# Mutating a nanobody against a Fusobacterium DUF1353 protein

A glutamate set among lysines on a helix marks this site on the DUF1353 domain-containing protein from Fusobacterium. All effects on binding are predictions from scoring interfaces that are themselves computer models.

Target: MPELDEFNLKYYDGKDFVLEKDYRYMVGEKLIHIPAGFKCDLASVPRVFRNIINTYGDHTKAAVIHDFLYRNGNKIGVTRKEADKVFLAVMKEQGVGFFKRQLMYRAVRTFGMFAYKED

Starting nanobody: QVQLQESGGGLVQPGGSLRLSCAASGRSGRTIEDGWFRQAPGKGREFVASILWSVGITDYTDSVKGRFTISRDNAKNTMYLQMNNLKPEDTATYYCARTEDDYGDRSEEYYQHWGQGTQVTVSS

This is the structural model for those sequences.
Amino acid sequence: MPELDEFNLKYYDGKDFVLEKDYRYMVGEKLIHIPAGFKCDLASVPRVFRNIINTYGDHTKAAVIHDFLYRNGNKIGVTRKEADKVFLAVMKEQGVGFFKRQLMYRAVRTFGMFAYKED
Amino acid sequence: QVQLQESGGGLVQPGGSLRLSCAASGRSGRTIEDGWFRQAPGKGREFVASILWSVGITDYTDSVKGRFTISRDNAKNTMYLQMNNLKPEDTATYYCARTEDDYGDRSEEYYQHWGQGTQVTVSS
Repeated sequence: MPELDEFNLKYYDGKDFVLEKDYRYMVGEKLIHIPAGFKCDLASVPRVFRNIINTYGDHTKAAVIHDFLYRNGNKIGVTRKEADKVFLAVMKEQGVGFFKRQLMYRAVRTFGMFAYKED
Repeated sequence: QVQLQESGGGLVQPGGSLRLSCAASGRSGRTIEDGWFRQAPGKGREFVASILWSVGITDYTDSVKGRFTISRDNAKNTMYLQMNNLKPEDTATYYCARTEDDYGDRSEEYYQHWGQGTQVTVSS
């Protein structure tokens, strides 16, 4: 339904994840299209949550989309607030539990300004 | 500067429906979010619903979830609030608002532009 492609993420060089295929996700009224080869360092999430976010789990799709939007969102008209709301919405759609998704969302709302690319 | 104009308010019986419109005109900065607030007599202004400009993700206060639907037509620079299954508790002056602030949440102080309000009265 909101996912249009299979999610193909591979662990790369011991610290990064790479999408092996294009990944398209419909959220709200916007199609988010992440091209194959996108390297996900997940730097958009505060350091205190890195042990959770670097482990593959129910949050991973949302984290990759969020990382993409933090680096590229301004170029496609998606603001930091919008990227953070997308993060929350995708986590909910992917079945992330209420407390985990709220905690991670609040973390990016509070600390994400240091990671979002304005240019 | 942007000007916001509400319309569509009125008197309706419980269980009825109304559709509010908020037309925007003039120049504004980068629009981030449009929303609806309401104020009942003797109460403060409270958040009802909002829609993010680019992604279209919506937010609703709990008391209206499943009954109210916010939407927009970007070509007409107009936002709507479809209100179904109206209750006497929904009686209030309804205001549309627009923010250009990337920082903030449901609070009215983060919205810079406001309409004049339209009255919705739900009564037998």

Numbering is sequential along each chain, not by an antibody scheme. Mutated residues always belong to the binder. Each mutant is built on and compared with the working design, the best so far.

## Mutant 1

Q: What do I32Y, S54N, V55F and I57L do together? Binder I32, in CDR1, touches target T79. In CDR2, S54 hydrogen-bonds to target G77 and E82, V55 contacts target E29, K30, V78, E82 and V86, and I57 meets target V27, K85 and V86.

A: The mutant is expected to be a stronger binder and becomes the working design. F55 keeps a backbone hydrogen bond to target E29 and adds target V27 and I32, while L57 adds target A89. N54 rests on target K30, and Y32 has no steady partner. Fuller coverage of the hydrophobic patch between strand and helix may explain the gain, though no mutation is tested alone.

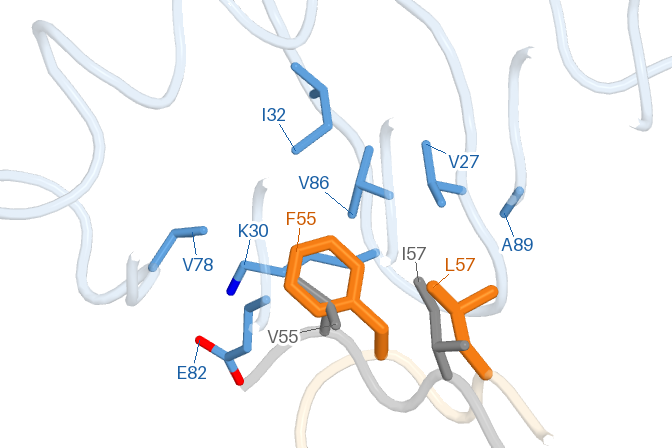
V55F and I57L with target V27, I32, V86 and A89, showing old side chains in gray, new ones in orange and target residues in blue. Throughout, dashed lines are the polar contacts of just the one model drawn; the discussion ignores those that don't recur across predictions.

## Mutant 2

Q: How do T31V, N54I, F55L and L57I fare? T31 touches target E82, N54 touches target K30, and F55 and L57 cover the hydrophobic patch.

A: They are predicted to be strongly deleterious. No reliable pose emerges, so contacts cannot explain the loss.

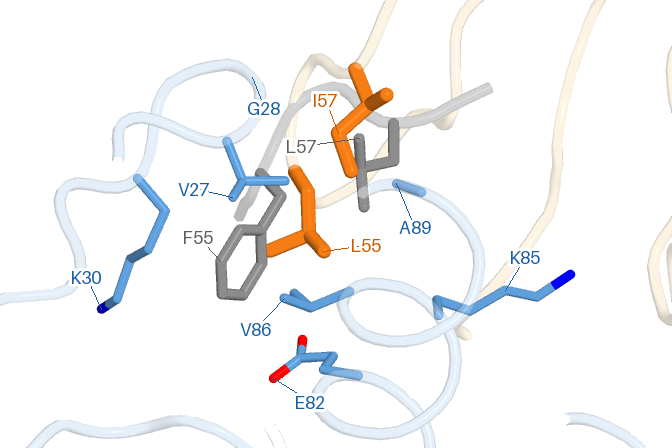
F55L and L57I near target V27, K30 and V86.

## Mutant 3

Q: What follows from L57H and G104K? L57 lies against target V27, K85, V86 and A89, while G104, in CDR3, grazes target K81 and R109.

A: The pair is expected to reduce affinity sharply. The pose shifts: H57 leaves target K85 and V86 and hydrogen-bonds to target E93, while K104 only brushes target Q102. Binder E33 loses its salt bridge to target K81. Polar histidine may suit the patch poorly, although the lysine could also contribute.

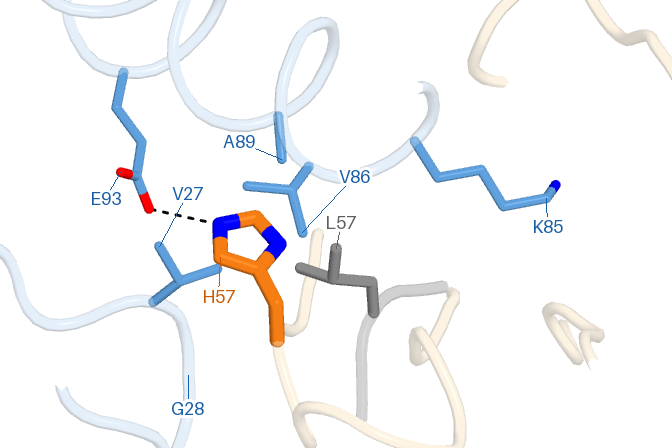
L57H with target V27, V86, A89 and E93.

## Mutant 4

Q: What about N54M and D105L? N54 touches target K30, and D105 forms a salt bridge with target R106.

A: This is expected to be a much weaker binder. It cannot be placed with confidence. Leucine cannot form the salt bridge, but the cause remains uncertain.

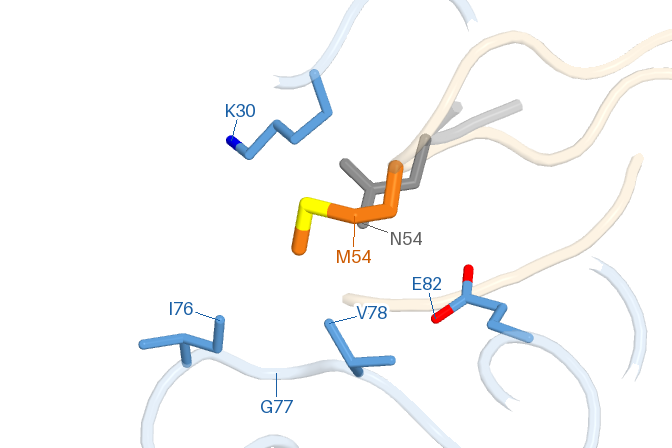
N54M beside target K30, G77 and E82.

## Mutant 5

Q: What is the effect of N54F, F55V, T99A and Q112N? N54 meets target K30, F55 fills the patch, T99 grazes target K81, and Q112 has no lasting contact.

A: The set is predicted to be deleterious. F54 lies against target K30, I76, G77 and V78, but V55 gives up target V27, I32, V78 and V86. Contacts at the other mutated positions are unchanged. A ring at 54 apparently cannot replace one at 55.

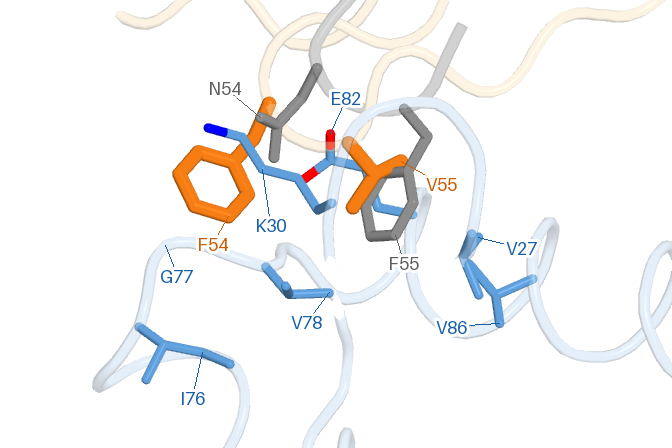
F55V and N54F with target V27, K30, I76 and V86.

## Mutant 6

Q: What happens with T31P and D34M in CDR1? T31 rests on target E82, and D34 has no steady target partner.

A: The pair is expected to enhance affinity and joins the working design. P31 touches both target T79 and E82, M34 makes no lasting contact, and binder Y103 now reaches target M113. Proline may stiffen the loop in a useful shape, but an indirect effect of M34 is also possible.

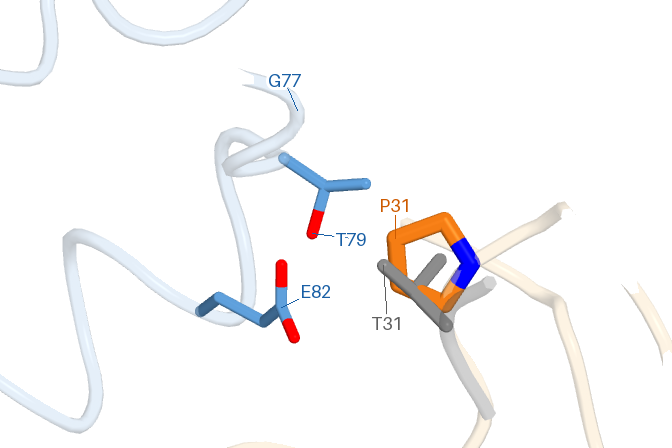
T31P beside target G77, T79 and E82.

## Mutant 7

Q: How do F55I and L57R fare? Both original residues sit on the patch, sharing target V27 and V86.

A: The mutant is expected to be a weaker binder. It adopts another pose, with I55 on target P2 and E93, and R57 on target E93 and G95. Losing a ring while adding a charge probably spoils the fit to the patch.

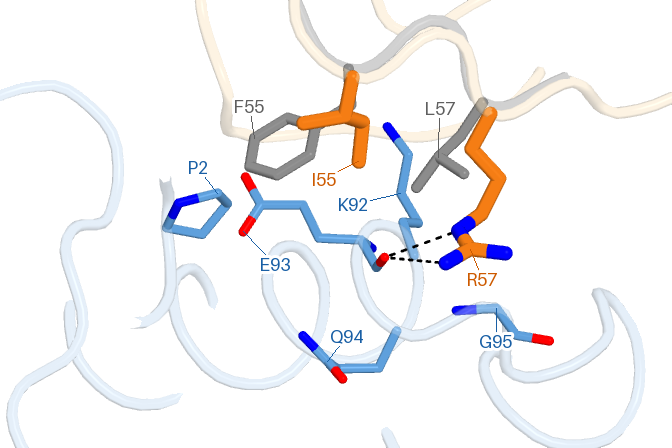
F55I and L57R near target P2, E93 and G95, with the old binder overlaid on the new pose.

## Mutant 8

Q: What do N54R, F55R, L57T and D102R bring? N54 now only brushes the target, F55 and L57 cover the patch, and D102 hydrogen-bonds to target T79, R80, K81 and R109.

A: They are expected to reduce affinity. The binder relocates, with salt bridges from R55 to target E3 and from R102 to target E93, while R54 and T57 hardly engage. The arginines plausibly prefer these acidic residues to the largely basic original site.

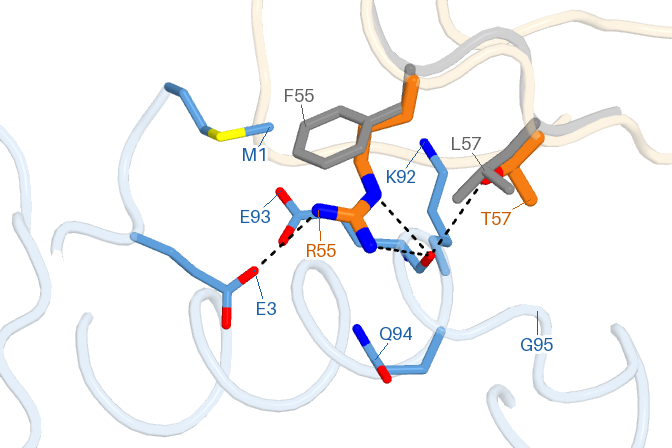
F55R and L57T near target E3, K92 and E93, with the old binder overlaid on the new pose.

## Mutant 9

Q: What comes of F55L, D101V, Y103R and G104E? F55 fills the patch, and Y103 lies on target R80 and M113. The backbones of D101 and G104 hydrogen-bond to target K81 and R109, respectively.

A: A much weaker binder is expected. L55 retains only target E29, K30 and E82, and the new CDR3 residues make little or no contact. Leucine seems unable to span the patch, and R103 may be repelled by target R80.

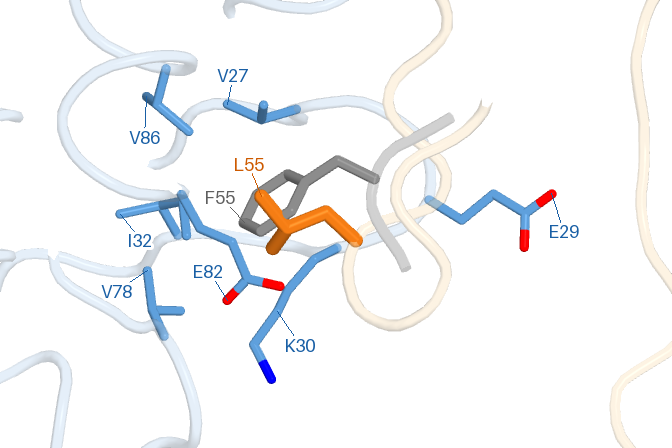
F55L with target V27, I32, V78 and V86.

## Mutant 10

Q: What about P31T, Y32I, F55V and Y103D? P31 touches target T79 and E82, Y32 has no steady partner, F55 occupies the patch, and Y103 meets target R80 and M113.

A: The combination is predicted to be highly deleterious. I32 reaches target T79 and K81, and D103 forms salt bridges with target R80 and R109. However, T31 disengages and V55 loses much of the patch. The new charge pairs apparently cannot repay the lost packing.

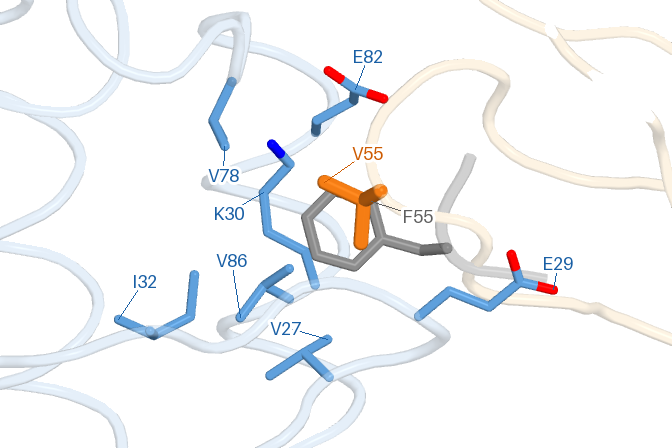
F55V with target V27, E29, V78 and V86.

## Mutant 11

Q: How does the binder respond to P31T, F55V, L57F and Y103T? P31 meets target T79 and E82, F55 and L57 share the patch, and Y103 touches target R80 and M113.

A: These mutations are expected to reduce affinity greatly. Without a dependable pose, the loss cannot be traced to particular contacts.

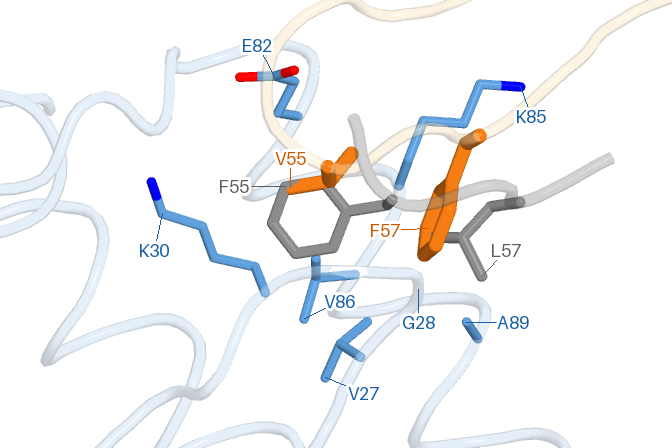
F55V and L57F near target V27, V86 and A89.

## Mutant 12

Q: What do L52I, N54G, D101M and G104R do? L52 lies against target E82 and K85, N54 makes only glancing contact, and D101 and G104 bond through their backbones to target K81 and R109.

A: The result is expected to be a far weaker binder. No trustworthy pose is available to show why.

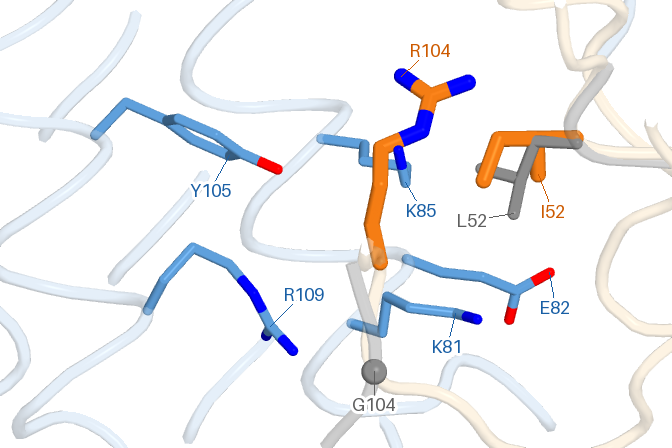
G104R and L52I near target E82, K85 and R109, with the mutant overlaid on the earlier design's pose.

## Mutant 13

Q: What follows from L52F and L57K? L52 touches target E82 and K85, and L57 touches target V27, K85, V86 and A89.

A: The pair is predicted to be strongly deleterious. In a different pose, F52 finds no steady partner and K57 just grazes target E93. The ring may crowd the helix, or the lysine may be unwelcome beside target K85.

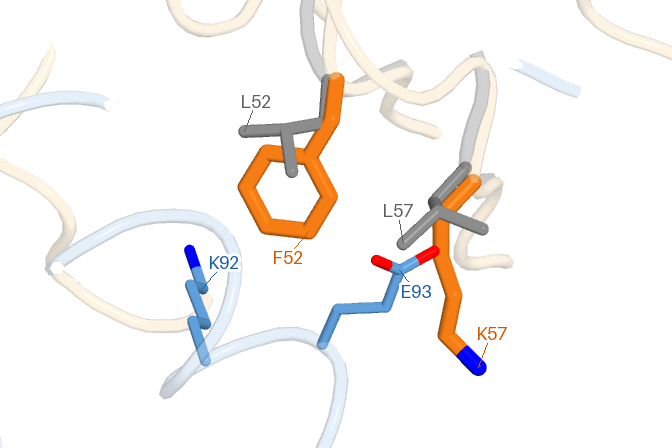
L57K and L52F with target K92 and E93, with the old binder overlaid on the new pose.

## Mutant 14

Q: How do L52T and N54S fare? L52 rests on target E82 and K85, while N54 brushes target E29, K30 and E82.

A: They are expected to reduce affinity substantially. T52 hydrogen-bonds to target E82 but loses K85, and S54 bonds to target G77 and E82. Binder P31, L57 and D101 lose target E82, A89 and K81, respectively. Polar groups must shed water to pair up, so the added bonds may not offset these losses.

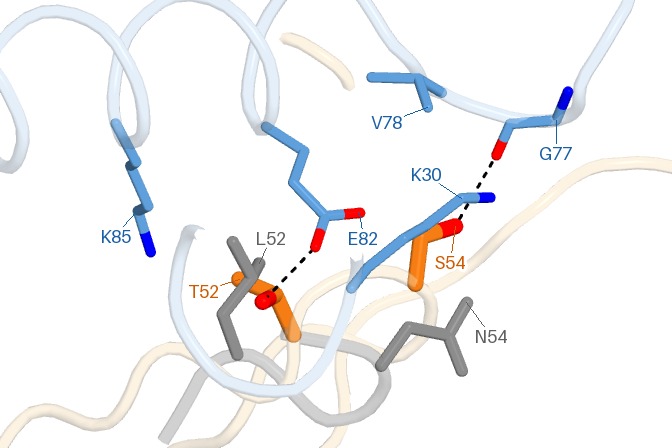
N54S and L52T with target G77, E82 and K85.

## Mutant 15

Q: What is the effect of L52V, F55Y, D101Q and Y103E? L52 meets target E82 and K85, F55 fills the patch, D101 bonds to target K81, and Y103 touches target R80 and M113.

A: The mutant is expected to be a much weaker binder. The pose shifts, and Y55 loses target I32, V78 and E82, while V52, Q101 and E103 make little or no contact. Tyrosine's hydroxyl may suit the patch poorly, though the other mutations could matter as much.

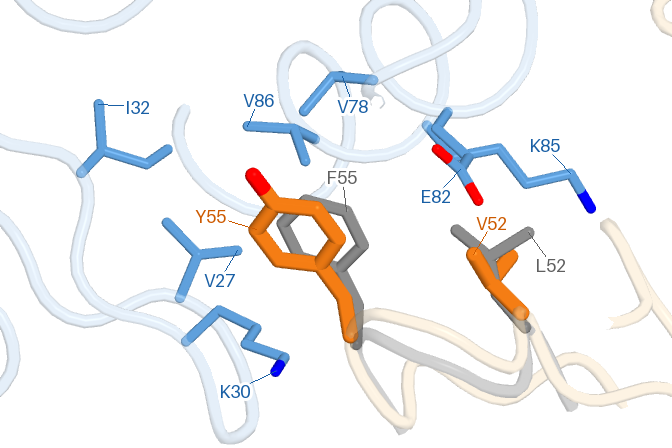
F55Y and L52V with target V27, V78, K85 and V86.

## The resulting design

Mutant 6 is the overall best and is expected to be a much stronger binder than the start. It carries T31P, I32Y, D34M, S54N, V55F and I57L.

Final nanobody: QVQLQESGGGLVQPGGSLRLSCAASGRSGRPYEMGWFRQAPGKGREFVASILWNFGLTDYTDSVKGRFTISRDNAKNTMYLQMNNLKPEDTATYYCARTEDDYGDRSEEYYQHWGQGTQVTVSS

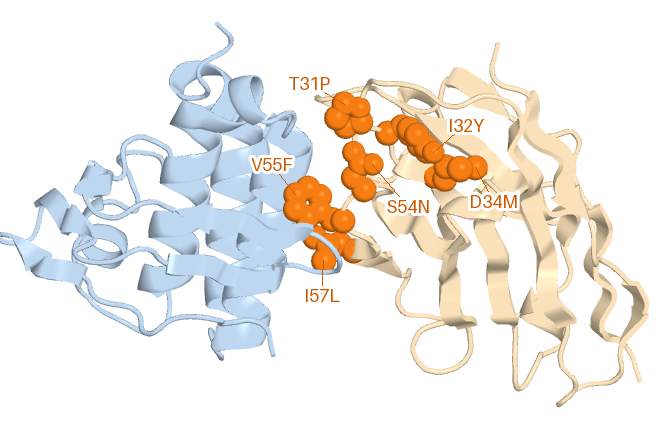
The whole final complex, with the target pale blue, the binder pale orange and side chains that differ from the start as orange spheres.

## What this target wants

The predictions favor a hydrophobic CDR2: phenylalanine at binder position 55 spanning target V27, I32, V78 and V86, with leucines at 52 and 57 along the helix. They also favor proline at 31 against target T79 and E82, introduced together with M34, and tyrosine at 103 against target R80 and M113.

Polar contacts complete the modelled interface. Binder E33 pairs with target K81 and K85, binder R72 pairs with target E29, and binder D102 and the neighboring backbone hydrogen-bond to target T79, R80, K81 and R109.

Because mutations come in groups, individual preferences remain inferences. With that caution, the predictions argue against smaller or more polar residues at 55, polar or charged ones at 57, added positive charge in CDR3, and trading packing for extra hydrogen bonds or salt bridges.